Researcher: The target is ribonuclease P from Heteroderinae, possibly just one domain of it: MMEKRRWRASQGGMEPGKVHKLTVNLEFGGVRVERFTFEDFQALVDSAIGRVLGTSAPTYAVCSFDGHAMRGALLADGADLHILWAALSVYGMHFEQPMAFHLYSVHKQRQIE

The starting minibinder is: ELVDVEFKDEKEAYMLDVRFLGRAIWDERIPKRLGFSKEELEEIEKKIEELKNAKSEEELKKKAFEVRIKLRKTYKKNNVQ

A model of the two together, with the target as the first chain:
Amino acid sequence: MMEKRRWRASQGGMEPGKVHKLTVNLEFGGVRVERFTFEDFQALVDSAIGRVLGTSAPTYAVCSFDGHAMRGALLADGADLHILWAALSVYGMHFEQPMAFHLYSVHKQRQIE
Amino acid sequence: ELVDVEFKDEKEAYMLDVRFLGRAIWDERIPKRLGFSKEELEEIEKKIEELKNAKSEEELKKKAFEVRIKLRKTYKKNNVQ
Repeated sequence: MMEKRRWRASQGGMEPGKVHKLTVNLEFGGVRVERFTFEDFQALVDSAIGRVLGTSAPTYAVCSFDGHAMRGALLADGADLHILWAALSVYGMHFEQPMAFHLYSVHKQRQIE
Repeated sequence: ELVDVEFKDEKEAYMLDVRFLGRAIWDERIPKRLGFSKEELEEIEKKIEELKNAKSEEELKKKAFEVRIKLRKTYKKNNVQ
């Protein structure tokens, strides 16, 4: 019986107090974006979370961005992922370019000692 | 080295998306901050519930996008006008 892979997806449940990695794909509509760097991704994410959540924004850190895949990741507490994702999901405009975030993956990070 | 884990089943990815949004719309940090009315929250929740009845992964993807569009319109109406 091949059940080992399925339990990993079911363990996608969020655990408060543990750091999780939220990975998202970035899609632009309209004019093609030819160069999008880690700094651009950082600024976009900061704008989305800051404008949507304001002073309610929880702590997060942008930890990676792959410009070829248009895929980046945030680190945050498992208890905060749902509001961070909501903020990203409602944000749809960057410098007058339509855009969307798409959920790629979520997993719990192992604490490094 | 961190390795991203892709969902093996697209349905699971969209259900996690739906679960996050369903929790978020009733989190005080979102509705109070953004001024969503009870009627607006109920509309969004109804659309989220419709996702659970999707017949195929393609239908689920389309309905999830509709939820995103509704959330964006509500956000813009209440905050960006």

Modeller: All structures and binding changes here are computed rather than measured, with each outcome reflecting how a structure prediction model rates the variant's interface.

Researcher: The first candidate is F20→W + R29→Y. The binder's F20 rests against target M14, L81, H82, W85 and V106, while its R29 touches S56 and I83 and forms a salt bridge with D80.

Modeller: It ranks worse than the starting design, which remains the parent. No reliable binding arrangement emerges. Crowding at 20 or losing the salt bridge could be responsible.

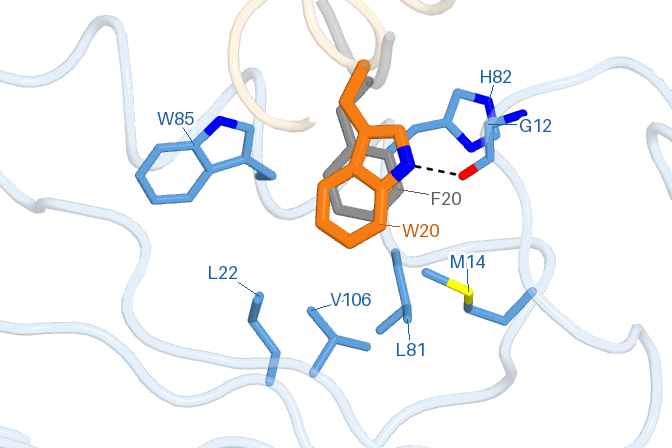
F20→W near target M14, H82 and W85, with the old side chain gray, the new one orange and target residues blue. Only one of the repeated predictions is pictured each time, with dashes for its possible hydrogen bonds; the discussion ignores those that don't recur across predictions.

Researcher: What about L34→W? That leucine, in the binder's second helix, touches only target V52.

Modeller: Computed binding goes up, making this the parent. The pose shifts, and W34 reaches target V52, A86 and V90 while hydrogen-bonding to the V52 backbone. The indole probably suits this spot by covering more nonpolar surface and supplying an NH donor. Binder D4 and R23 also gain contacts with target H107 and Q11, respectively.

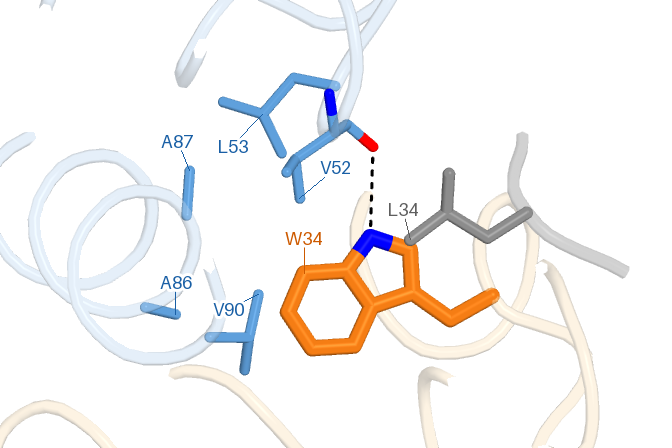
L34→W beside target V52, A86 and V90.

Researcher: Next is D27→S + L71→Y. The binder's loop residue D27 hydrogen-bonds to target H82 and touches I83; L71, in its fourth helix, meets target V90.

Modeller: This scores far below the parent, without a dependable pose. Serine may be too short to hold H82, or tyrosine too bulky beside V90.

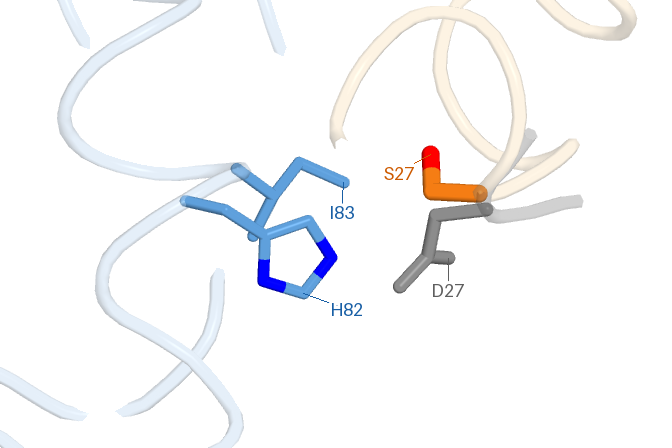
D27→S beside target H82 and I83.

Researcher: And F20→W + R29→W? Binder F20 still sits among target M14, L81, H82, W85 and V106, and R29 still pairs with D80.

Modeller: It underperforms badly in silico, and its placement is uncertain. Again, position 20 grows while 29 loses its charge, so the two effects can't be separated.

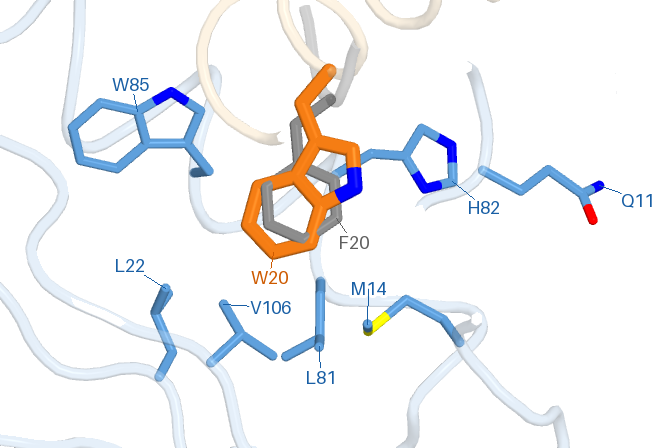
F20→W among target M14, L81, H82, W85 and V106.

Researcher: How does F7→E + D17→S fare? Binder F7, in a loop, touches target V106. D17, in the first helix, hydrogen-bonds to target W85 and contacts L103.

Modeller: The pair is predicted to strengthen binding and is carried forward. E7 lies against target Y104, and S17 keeps both the hydrogen bond and the L103 contact. Binder R19 gains target W7, while the recent D4 and R23 contacts disappear. Serine may bond to W85 without the cost of burying a charge, though E7 could equally explain the gain.

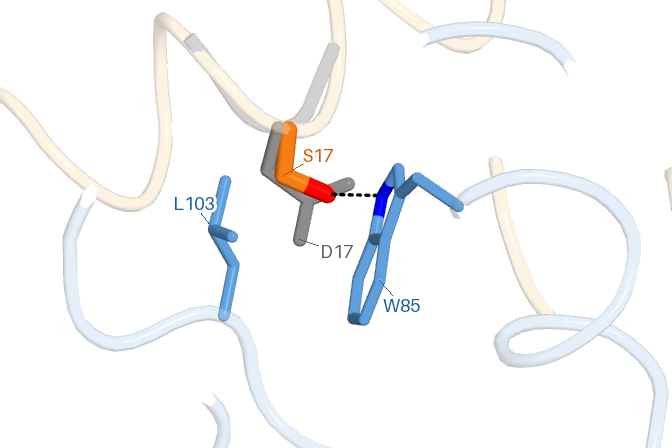
D17→S next to target W85 and L103.

Researcher: Then comes A13→L + F20→L, both in the binder's first helix. A13 only grazes target L103 and Y104, whereas F20 spans the patch from M14 to V106.

Modeller: This outperforms the parent in silico and replaces it. L13 settles against target L103 and Y104, while L20 keeps only H82 and W85. Binder S17 loses its L103 contact here, and R19 loses W7. Better nonpolar coverage of the target strand may outweigh those losses, or leucine may simply fit more comfortably at 20.

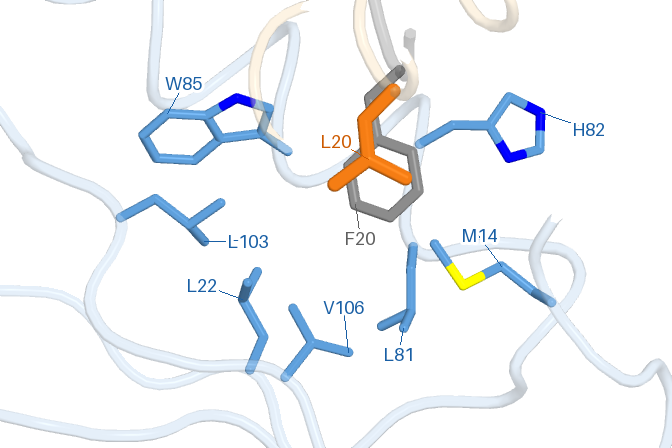
F20→L near target H82 and W85.

Researcher: What happens with E1→S + R68→K? Binder E1 has no lasting target contact. R68, in the fourth helix, touches target W85 and S89 and hydrogen-bonds to the backbones of S89 and F101.

Modeller: It ranks better and becomes the parent. S1 makes no steady contact either, and K68 retains just the S89 contact and the F101 backbone bond. Lysine can still donate that bond, but the contacts don't explain the improvement.

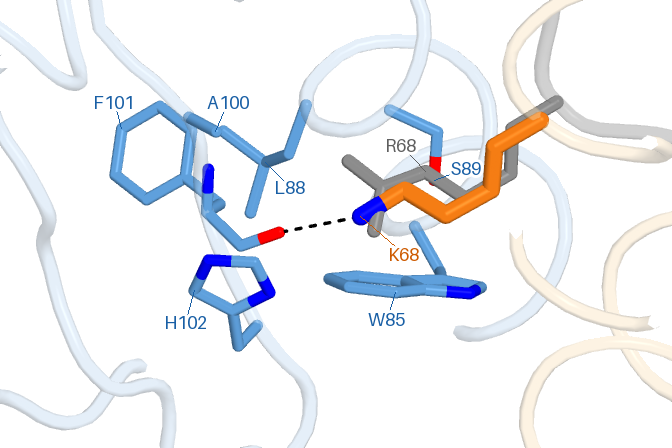
R68→K near target W85, S89 and F101.

Researcher: Consider V5→I + Y75→H. Binder V5 brushes target S105 and H107, and Y75, in the fourth helix, covers target V52 and V90.

Modeller: Computed binding goes down, so neither is kept. The pose moves, I5 has no stable partner, and H75 reaches only V90. A smaller, more polar ring probably covers the two valines less well, although the change at 5 may contribute.

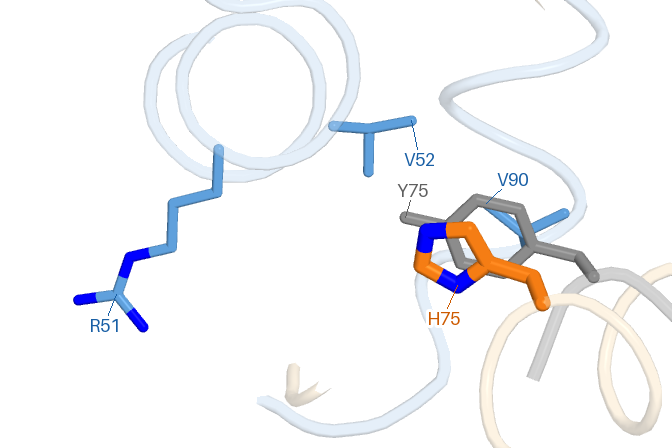
Y75→H near target V52 and V90.

Researcher: What of R19→E + L21→I, in the binder's first helix? R19 now has no steady partner, and L21 leans on target W85 and A86.

Modeller: The candidate scores about level with the parent, which stays. E19 skims target A9 and S10, and I21 only lightly meets W85 and S89. Meanwhile, binder L20, W34 and L71 gain target M14, L53 and A86, respectively, perhaps offsetting the looser fit at 21.

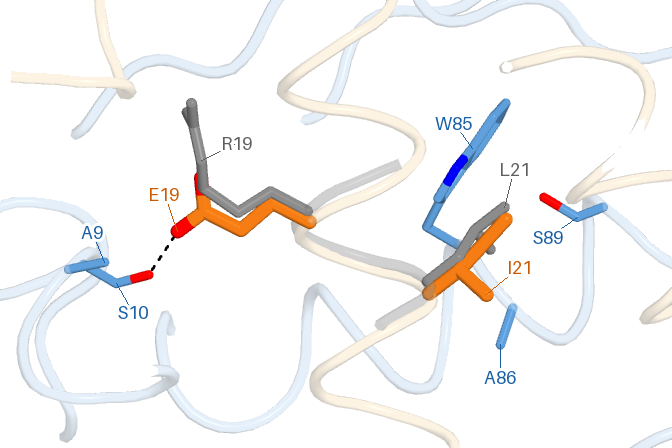
L21→I + R19→E near target A9, S10, W85 and S89.

Researcher: And R23→E + F65→E? Binder R23 lies against target H82, while F65 makes no consistent target contact.

Modeller: Predicted binding is essentially unchanged, and the parent is retained. E23 still meets H82, E65 remains without a partner, and binder R29 loses a hydrogen bond to the target's A79 backbone. The contact at 23 apparently doesn't require a positive charge.

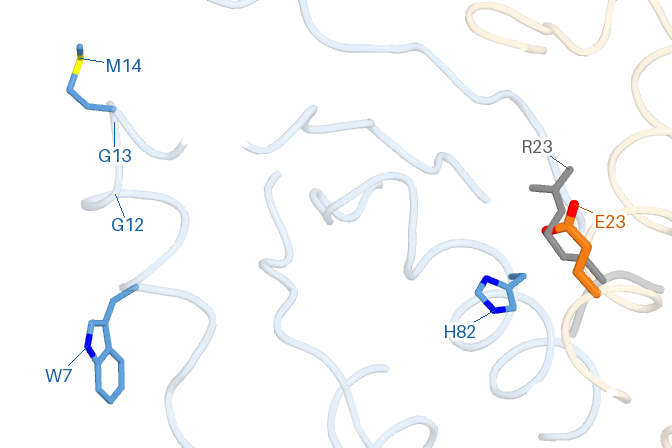
R23→E beside target H82.

Researcher: Next is I25→E + I30→P. Binder I25 has no regular target contact; I30, in the second helix, touches target I83.

Modeller: It ranks far worse, with no trustworthy pose. Proline lacks a backbone NH and could distort the helix carrying binder R29, R33 and W34. A charge at 25 might also unsettle the binder's fold.

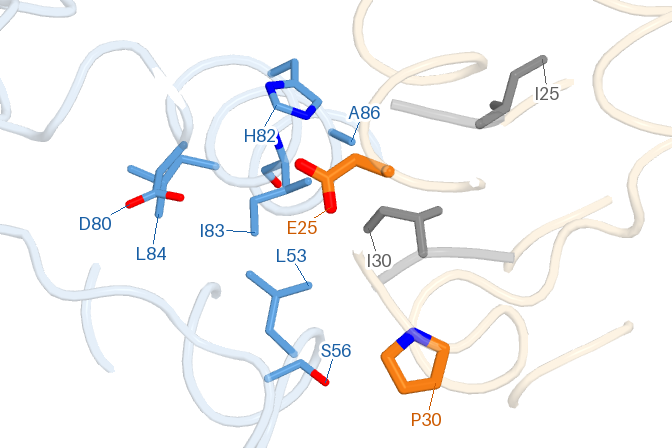
I30→P + I25→E, overlaid on the parent's pose, with target L53, H82 and I83.

Researcher: How about L16→I + L71→Q? These binder leucines contact different parts of the target: L16 meets L103 and V106, and L71 meets V90.

Modeller: They are predicted to weaken binding sharply, leaving the complex poorly defined. Isoleucine branches closer to the backbone and may fit the strand badly, while glutamine puts a polar group against a valine. Either could account for it.

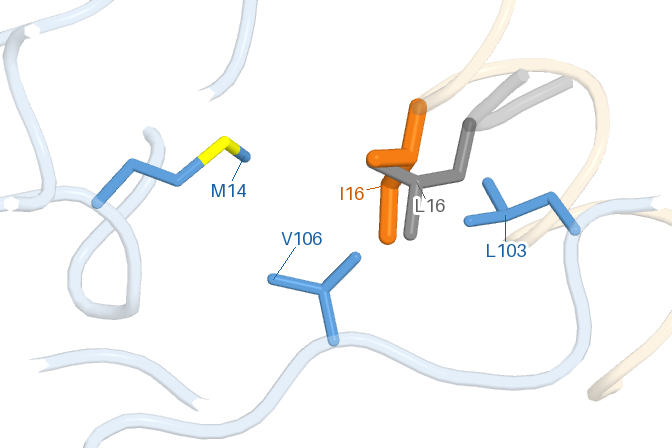
L16→I near target L103 and V106.

Researcher: What does S17→M + L20→T do? In this parent, binder S17 hydrogen-bonds to target W85 through both side chain and backbone, and touches L103. L20 contacts target H82 and W85.

Modeller: It scores below the parent. In a shifted pose, M17 touches W85 and L103 but makes neither hydrogen bond, and T20 meets M14, H82 and W85. The missing bonds are a plausible cause, as is threonine's poorer fit to a helix and a largely nonpolar patch.

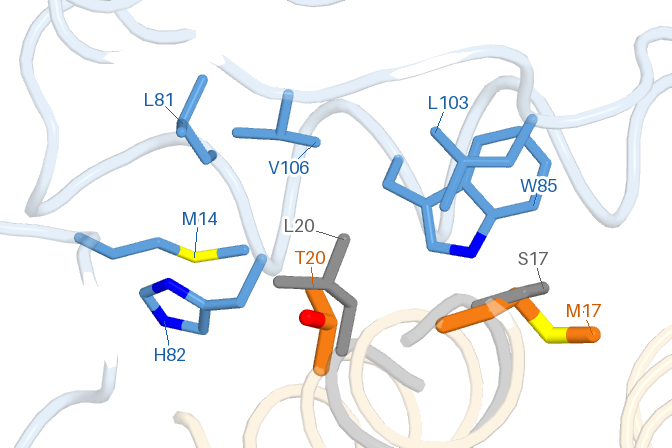
L20→T + S17→M around target M14, H82, W85 and L103.

Researcher: Take L13→R + A24→Y. Binder L13 covers target L103 and Y104, and A24, further along the same helix, faces target H82.

Modeller: Computed binding drops steeply despite several new contacts. R13 hydrogen-bonds to the target's Y104 backbone but gives up L103, and Y24 reaches H82 and A86. Binder L20 gains target M14, while D27 loses I83. Tyrosine may crowd the target helix, or arginine may be a poor substitute for nonpolar contact.

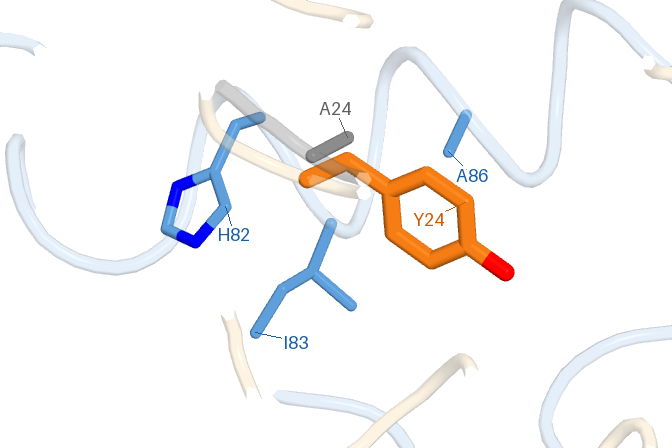
A24→Y by target H82, I83 and A86.

Researcher: What about D27→Y alone? The binder's aspartate hydrogen-bonds to target H82 and sits against I83.

Modeller: That underperforms the parent by a wide margin in silico, and no convincing pose is found. Here one change bears the whole loss. Since the candidate with serine here also fell, the likely need is a compact carboxylate that can engage H82.

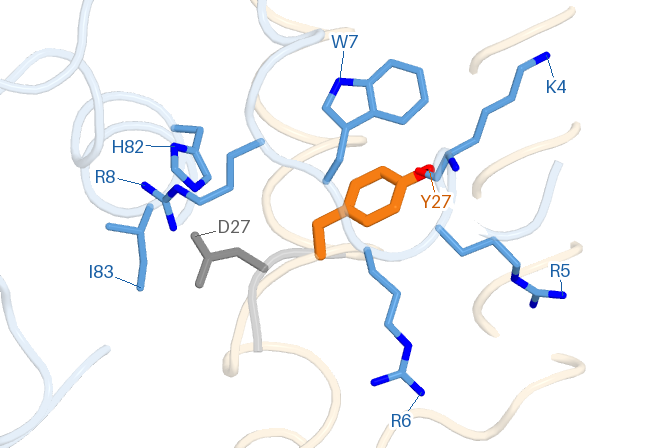
D27→Y near target H82 and I83.

Researcher: And R29→L + K38→Y? Binder R29 forms a salt bridge with target D80, bonds to the A79 backbone and touches I83. K38, in the third helix, has no persistent partner.

Modeller: This ranks far worse, with no clear docking arrangement. Leucine can supply neither polar interaction. Every candidate replacing R29 falls, which suggests it matters, though each carries a second change.

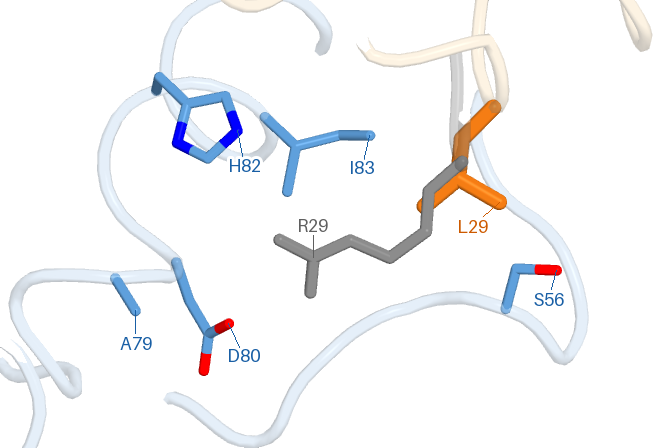
R29→L near target A79, D80 and I83.

Researcher: Which design comes out best overall?

Modeller: The one combining E1→S + F7→E + A13→L + D17→S + F20→L + L34→W + R68→K. It scores far above the start, with a confidently predicted interface. Its sequence is: SLVDVEEKDEKELYMLSVRLLGRAIWDERIPKRWGFSKEELEEIEKKIEELKNAKSEEELKKKAFEVKIKLRKTYKKNNVQ

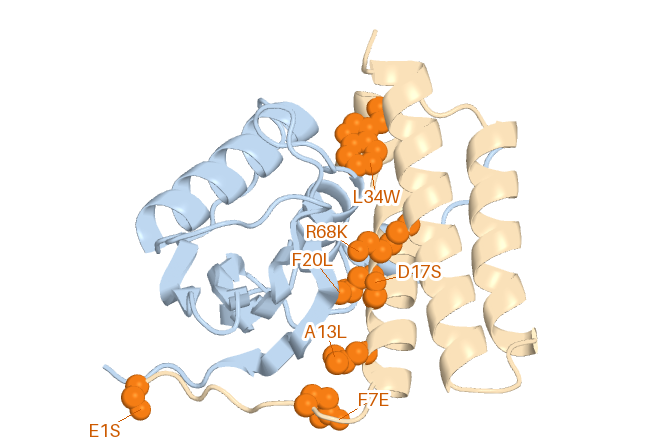
The final complex, with the target pale blue, the binder pale orange and side chains that differ from the start as orange spheres.

Researcher: What does this target want from a binder?

Modeller: The predictions favor nonpolar coverage secured by a few polar bonds. Target V52, A86 and V90 suit a tryptophan at binder position 34, the only gain traced to a single change, with L71 and Y75 nearby. The target strand from L103 to V106 takes leucines at 13 and 16. Around target H82 and W85, the favored binder has leucines at 20 and 21, alanine at 24 and a small hydrogen-bonding serine at 17.

The polar anchors are binder D27 to target H82 and R29 to D80, with R33, K68 and R72 bonding to the target backbone at L53, F101 and S89, respectively. Binder positions 19, 23 and 65 appear to tolerate glutamate.

The clearest thing to avoid is tyrosine at 27. Paired changes also argue, less directly, against removing R29, tryptophan at 20, tyrosine at 24, proline at 30, and replacing the leucines at 13, 16 and 71.